# Fitting a minibinder helix to a clostridial epimerase-family protein

The site on this NAD-dependent epimerase/dehydratase family protein from Clostridium mixes exposed hydrophobic side chains with acids and bases. A binder must cover the greasy surface while compensating the charged groups it shields from water. Our 91-residue minibinder approaches it mainly through its second helix.

Target sequence: MYINLDLYSKELEDLCNTKFPWGKLDNSKILITGANGLICSYLIDLLMYRNIMFNSNIKIYALGRNEERCRGRFKSFLGREDFVFIKQDISEKLEIDEKVDYIIHGASNAVPAEFLKDPVGTMTGNIFGIYNLLEYSKDNDVKKLVYISSSEVYGDDLSKDIFNEEDSGFINTLDARACYPSSKRAAETMCASYFKQYNVEYCVARPGHIYGPTYNEKDNRALCQFMNNVLNNEDIVMKSEGSQVRSYCYVSDCVMALLYILILGESGNAYNISNKNSNISIRDMAECIAKAENKKVIFDMPNNNEKSVFTKINRSILDSSKLERLGWEAKILPNYGISKILDIKKCIKRSKRIC

Starting binder: SETERQIRETKRKIRAKEREIAELKKAFDAAKGALDKRIAEYGPDDPDDEELNRLKAEFFKARFALLLARFEKGELEGDLKILEEELAAQQ

Structure prediction before any mutation:
């Protein structure tokens, strides 16, 4: 449980001081998919913190397939009337007894190594999942659905360093590796189609690379592995130069962005979520993580077989100006965010609530 | 029955936690009141104001204690719900 750690709950408290119309969430019912994921588990903790410390009376329906993982993650909430776990496969018709006011759809596999193992399942999960949520929204008068998409919807465009929400780059539709960005594009268009045909209100969130303490320790993404290395008192070993530049955004800023989009976003619009001061290389992130724990970055260039698993995207920079015009601002820089993650993870490893 | 005994014990723990929460709420309200008063007299964000920094630390400590006690009550309430479901199934 992260929320019973002093360092983590202080982060949630600081978010509550944000100039945001919090009162518009009061007494609302919110369905959240992908509840155990990096982003949505942090969001649930924030909303429950609002209930516990501000009496906001937000009823949370956490939808997912893994009941045991959910019970472990949200153990302190299970006795409360304002937290409900719903065990359903979102790729099937939703059977939910109550009408909810809002939906935040975060269920998706965003890890390349994982979606390459099952490209068909990645596509059907993304496509049928949003379809079923849009059908539910149509039938139950949902006020707004926020679809958590991805910066990968932009594809490739060698003429651009920075993407805004009106850009559209190349995706090779005959390559199974495109299963993730293609299905995300299809999902966005399905939202637009339901808005046109049935007036189902929606916004699209397009996050860059989100990082935070709520990652699964078995997550095999590079940044998670770097964190695990230094937490195990090991140097970081990089198998490439790591020169790829990406838009990193700390999870607390991302969660606030989702709330801004949900409440203040204009239906029919997509919003990039990025920190304009955090467009850095993966090597720079590795150096930041290593320095935080007095470790080194060591380069061990991979052989040809290992190179086949690395992404070739040189830059994936997002322009967040549209989201910033709603009043949102990214506040957490990588050195602070990384230090916070490592401190929280060390508290967990030492079984300490206060560090 | 054993289930009925466990229900009574769990209910007793919840009542004890409610009393603890009531005391922690008093401490929280006092810490918040002192902090708010200092801010009203001297402003909110002077990093060299040592009394403000001390009052912020006391506020965060009191807030965390109250938060944890409310979580512990929630866990006990979850345990009670499971036991009550077990008792209903035995009948």
């Amino acid at each position: 449980m992260y929320i019973n750690l002093d360092l983590y709950s202080k982060e949630l408290e600081d978010l509550c001081n944000t100039k945001f119309p919090w009162g518009k969430l009061d007494n609302s019912k919110i369905l959240i998919t992908g509840a155990n994921g990096l982003i949505c588990s942090y969001l649930i903790d924030l909303l429950m913190y609002r209930n516990i410390m501000f009496n906001s009376n937000i009823k949370i329906y956490a939808l997912g397939r893994n009941e045991e993982r959910c019970r472990g993650r949200f153990k302190s909430f299970l006795g409360r009337e304002d937290f409900v776990f719903i065990k359903q496969d979102i790729s099937e018709k939703l059977e939910i007894d109550e009408k909810v006011d809002y939906i935040i759809h975060g269920a998706s596999n965003a890890v390349p190594a994982e979606f390459l193992k099952d490209p068909v399942g990645t596509m059907t999960g993304n496509i049928f999942g949003i379809y079923n949520l849009l059908e539910y929204s149509k039938d139950n008068d949902v006020k707004k659905l926020v679809y958590i998409s991805s910066s990968e919807v932009y594809g490739d465009d060698l003429s651009k360093d920075i993407f805004n929400e009106e850009d559209s780059g190349f995706i090779n539709t005959l390559d199974a590796r495109a299963c993730y960005p293609s299905s995300k594009r299809a999902a966005e268009t399905m939202c637009a189609s339901y808005f046109k045909q049935y007036n189902v209100e929606y916004c699209v969130a397009r996050p860059g690379h989100i990082y935070g303490p709520t990652y699964n320790e078995k997550d095999n993404r590079a940044l998670c592995q770097f964190m695990n290395n230094v937490l195990n008192n090991e140097d970081i070993v990089m198998k490439s130069e790591g020169s790829q530049v990406r838009s990193y955004c700390y999870v607390s800023d991302c969660v606030m962005a989702l709330l801004y989009i949900l409440i203040l976003g204009e239906s029919g619009n997509a919003y990039n979520i990025s920190n304009k001061n955090s467009n850095i290389s993966i090597r720079d992130m590795a150096e930041c993580i290593a320095k935080a724990e007095n470790k080194k970055v060591i380069f061990d260039m991979p052989n040809n077989n290992e190179k086949s698993v690395f992404t070739k995207i040189n830059r994936s920079i997002l322009d967040s100006s549209k989201l910033e015009r709603l009043g949102w601002e990214a506040k957490i820089l990588p050195n602070y965010g990384i230090s916070k993650i490592l401190d929280i993870k060390k508290c967990i490893k030492r079984s300490k609530r206060i560090c | 029955s054993e289930t009925e005994r466990q229900i009574r014990e769990t209910k007793r723990k919840i009542r004890a936690k409610e009393r603890e929460i009531a005391e922690l709420k008093k401490a929280f309200d006092a810490a918040k009141g002192a902090l708010d008063k200092r801010i009203a007299e001297y402003g909110p964000d002077d990093p060299d104001d040592e009394e403000l920094n001390r009052l912020k630390a006391e506020f965060f400590k009191a807030r965390f204690a109250l938060l944890l006690a409310r979580f512990e009550k929630g866990e006990l309430e979850g345990d009670l719900k499971i036991l009550e479901e077990e008792l209903a199934a035995q009948q």

All structures and binding outcomes here are computed predictions, and none comes from an experiment.

## 1. L66V

Shortening binder Leu66 in helix 2 to valine is predicted to weaken binding. Leucine only grazes target Met53, whereas valine rests against it, so the contacts do not explain the loss. Valine's lower helix propensity may be responsible. The starting design remains the running best.

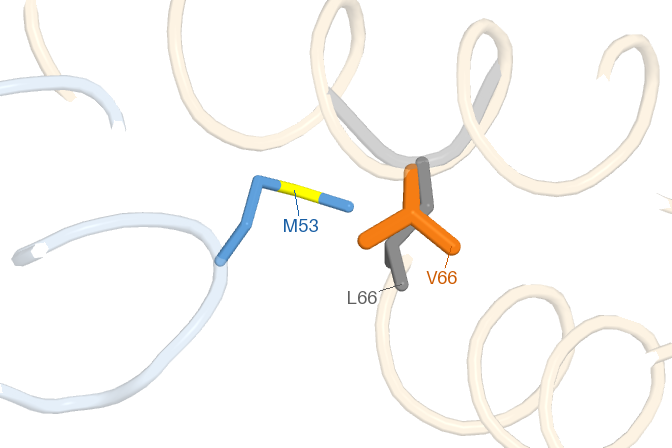
L66V beside target Met53, with the old side chain gray, the new one orange and the target blue. Dashes in these pictures mark polar contacts in a single prediction; the text follows the consensus of the predictions, so the two can differ.

## 2. F64H

Histidine in place of binder Phe64, also in helix 2, weakens predicted binding. The phenyl ring lies across target Asn4, Leu5, Asp6 and Ile354, while histidine keeps only Asp6, to which it hydrogen-bonds. Binder Leu68 also loses its packing against target Arg353, and binder Glu72 its salt bridge to that residue. The new bond apparently cannot repay these losses, and Phe64 stays.

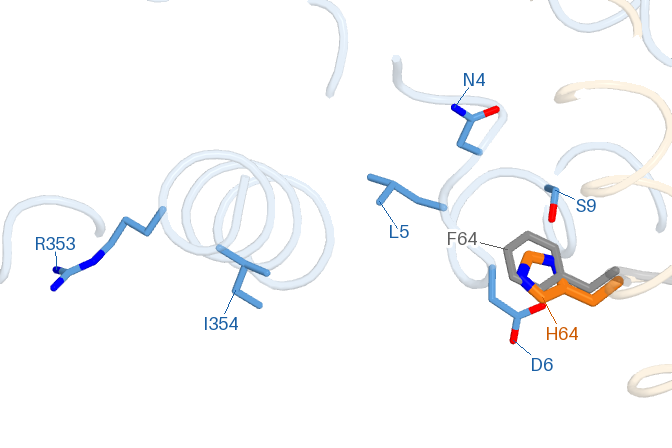
F64H with target Asn4, Leu5, Asp6, Arg353 and Ile354.

## 3. G78Y

Giving binder Gly78 a tyrosine side chain is predicted to strengthen binding. At this far end of helix 2, glycine scarcely reaches target Gly79. Tyrosine covers target Leu78 and Gly79 and hydrogen-bonds to target Arg71. The gain probably reflects newly buried surface, and replacing glycine may also steady the helix. This mutant becomes the running best.

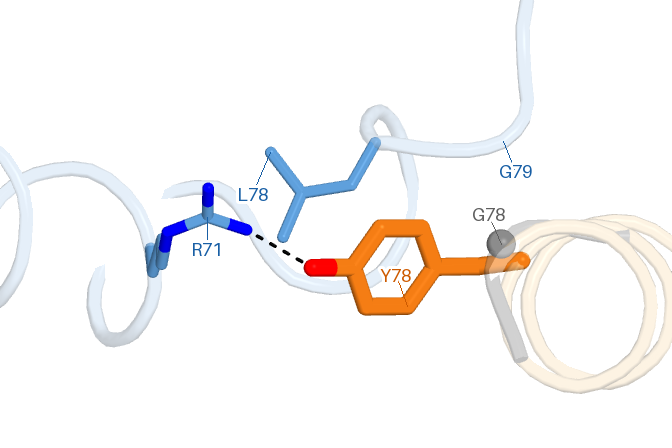
G78Y with target Arg71, Leu78 and Gly79.

## 4. F60D

Binder Phe60, earlier in helix 2, becomes aspartate, and predicted binding strengthens. The ring lies against target Lys10 and Glu13 without answering either charge. Aspartate keeps the Lys10 contact and adds a salt bridge to it, while binder Arg63 also settles against that lysine. Charge pairing seems to suit this spot better than aromatic bulk. Asp60 joins Tyr78 in the running best.

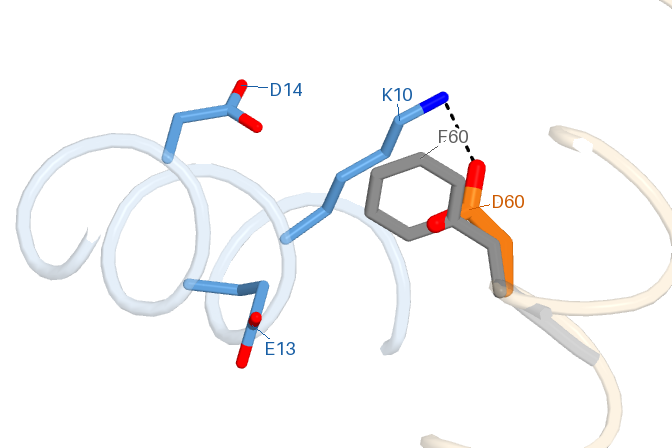
F60D with target Lys10, Glu13 and Asp14.

## 5. F71W

Enlarging binder Phe71 to tryptophan leaves predicted binding about the same. From helix 2, phenylalanine contacts a largely hydrophobic patch formed by target Ile3, Asn4, Ile52, Ser76 and Phe77. Tryptophan trades Asn4 for target Met48. Elsewhere, binder Glu75 gains packing against target Lys75 and Ser76, while binder Leu66 leaves target Met53. The gains and losses may simply cancel, and the change is not kept.

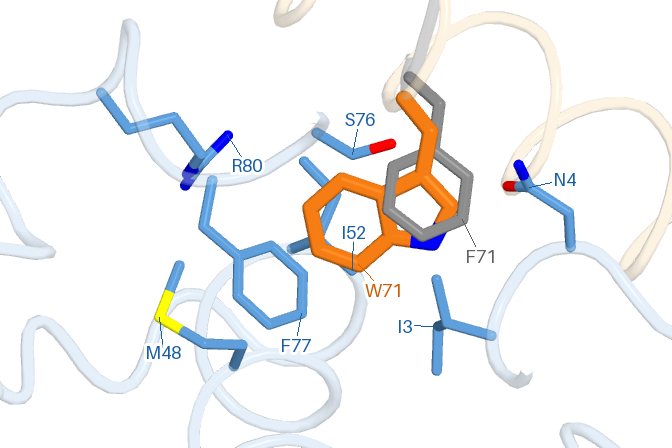
F71W with target Ile3, Asn4, Met48, Ile52, Ser76 and Phe77.

## 6. R63D

Reversing the charge of binder Arg63 with aspartate is predicted to weaken binding greatly. This helix 2 arginine forms a salt bridge with target Asp6, hydrogen-bonds to target Ser9 and Tyr49, and runs along target Lys10 and Glu13. Aspartate retains only the Tyr49 bond and puts negative charge near Glu13, as binder Asp60 now does too. The dismantled network and added repulsion likely outweigh a new contact between binder Leu67 and target Ile52. Arg63 stays.

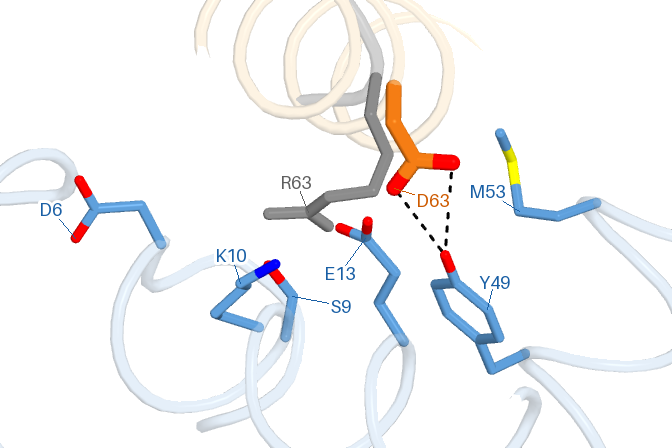
R63D with target Asp6, Ser9, Lys10, Glu13 and Tyr49.

## 7. F59M

With methionine replacing binder Phe59 in helix 2, binding is predicted to weaken. The ring leans on target Glu13, whereas methionine finds no lasting partner on the target. Binder Phe28, in helix 1, also loses touch with target Met53. The ring may help seat the helices in this design, and it is retained.

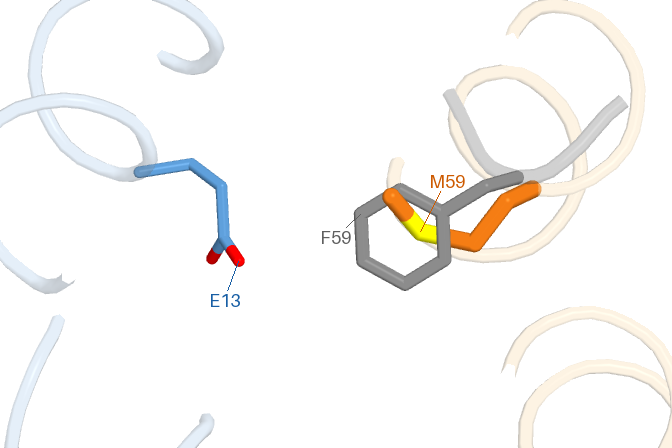
F59M beside target Glu13.

## 8. Y78F

Removing the hydroxyl from binder Tyr78 makes little difference to predicted binding. Phenylalanine gives up the hydrogen bond to target Arg71 but still covers target Leu78 and Gly79. This suggests that tyrosine's advantage over glycine owes little to that bond. The running best keeps tyrosine.

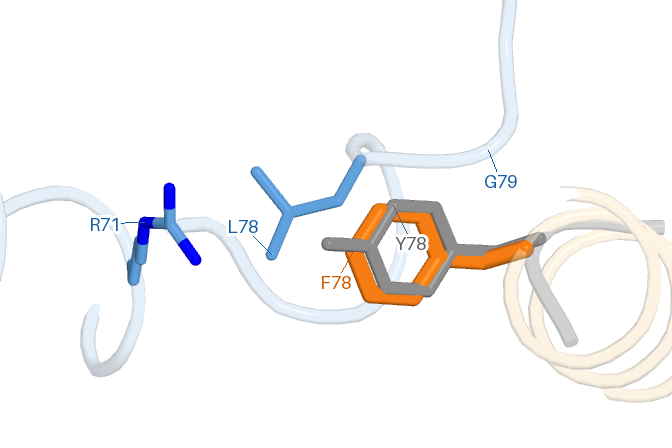
Y78F with target Arg71, Leu78 and Gly79.

## 9. F64H

Histidine replaces Phe64 in a binder now carrying Asp60 and Tyr78, and predicted binding is essentially unchanged. It touches target Asp6 and hydrogen-bonds to the backbone of target Asn4, giving up the phenyl ring's contacts with target Leu5, Arg353 and Ile354. Binder Leu68 again loses Arg353. Unlike mutant 2, this one shows no loss of the binder's Glu72 salt bridge, which, with the backbone bond, may explain the milder result. Phe64 is kept.

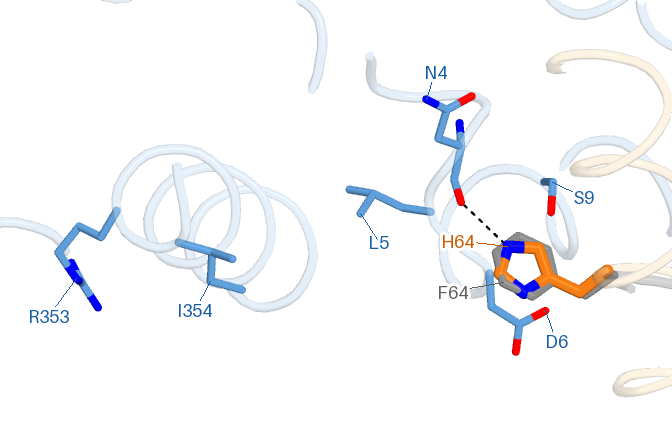
F64H among target Asn4, Leu5, Asp6, Arg353 and Ile354.

## 10. D60K

Swapping binder Asp60 for lysine is predicted to weaken binding. The salt bridge to target Lys10 gives way to a close approach of positive charges. Binder Phe59, Arg63 and Phe64 lose their respective contacts with target Glu13, Lys10 and Arg353, although binder Glu75 and Tyr78 gain packing on target Ser76 and Lys75. Together with F60D, this points to charge complementarity at position 60, and aspartate stays.

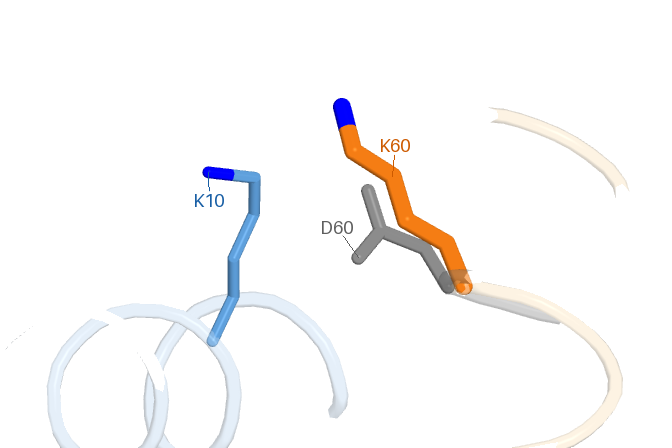
D60K beside target Lys10.

## 11. F71L

Leucine in place of binder Phe71 strengthens predicted binding. It holds on to target Ile3, Asn4 and Ser76 but no longer reaches Ile52 or Phe77. Binder Glu75 gains packing against target Lys75 and Ser76, yet it does so with tryptophan too, so the contacts alone do not explain the gain. Perhaps the smaller side chain lets the helix sit more comfortably. Leu71 enters the running best.

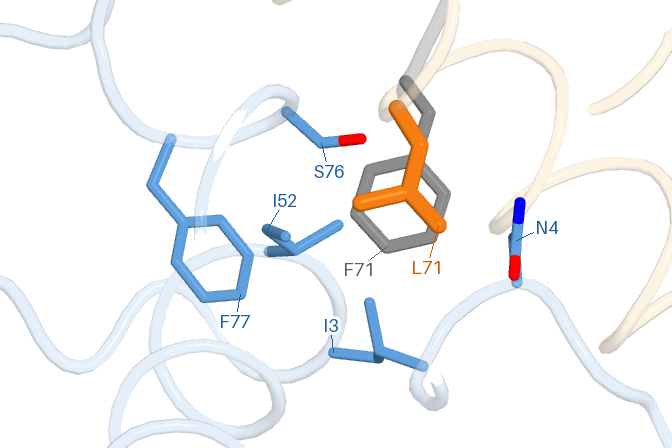
F71L with target Ile3, Asn4, Ile52, Ser76 and Phe77.

## 12. F59S

Cutting binder Phe59 back to serine has no appreciable effect on predicted binding. Like methionine, serine makes no persistent target contact, and binder Phe28 again parts from target Met53, so that loss alone cannot account for the F59M result. In the Leu71 background the ring only brushes target Glu13 and may have less to contribute. The running best is unchanged.

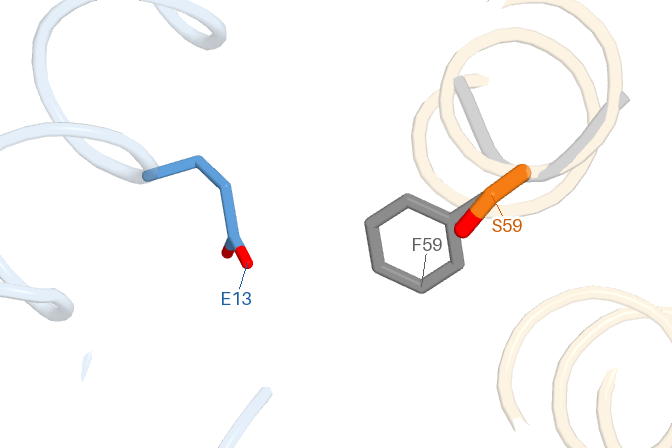
F59S beside target Glu13.

## 13. F64H

When histidine replaces Phe64 in the binder that also carries Leu71, predicted binding holds about level. Histidine sits against target Asp6 and hydrogen-bonds to the backbone of target Asn4 and Asp6, while contact with target Leu5 and Ile354 disappears. Binder Leu71 picks up target Phe77. These new interactions plausibly offset the lost packing, but the change is not carried forward.

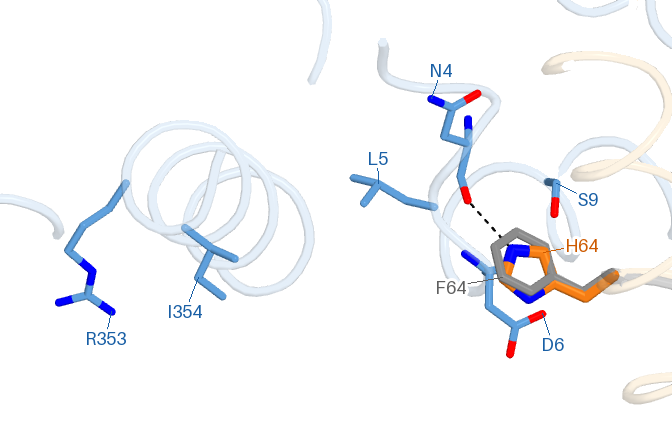
F64H alongside target Asn4, Leu5, Asp6 and Ile354.

## The design and what the site favors

The best design overall is mutant 11, which combines F60D, F71L and G78Y and is predicted to bind far more strongly than the start.

Final binder: SETERQIRETKRKIRAKEREIAELKKAFDAAKGALDKRIAEYGPDDPDDEELNRLKAEFDKARFALLLARLEKGELEYDLKILEEELAAQQ

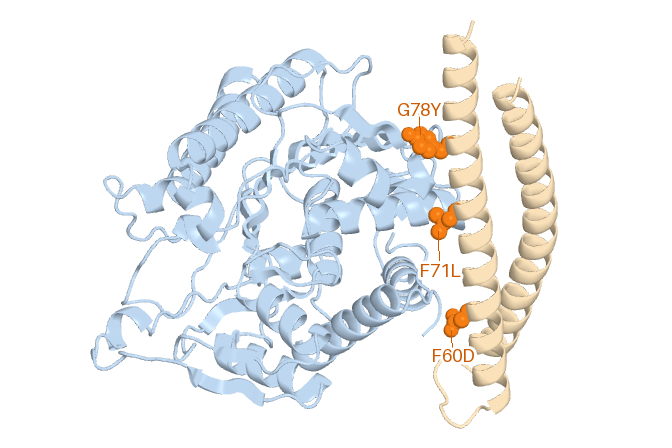
The whole final complex, with the target pale blue, the binder pale orange and the side chains from F60D, F71L and G78Y as orange spheres.

The predictions favor a helix that matches charges at one end of the site and covers surface at the other. At the charged end, they favor aspartate at binder position 60, facing target Lys10, and arginine at 63, reaching target Asp6, Ser9 and Tyr49. Further along, leucine at binder position 71 is preferred to the larger aromatics, while either tyrosine or phenylalanine serves at 78. The modelled interface also uses binder Leu67, Arg70, Glu72 and Glu75, though no mutant tests them directly.

The predictions disfavor aspartate at binder position 63 most strongly, and also lysine at 60, valine at 66 and methionine at 59. Phenylalanine is the safer choice at 64, where histidine is costly in the starting design but tolerated in later ones, so a change is best judged in the background that will carry it.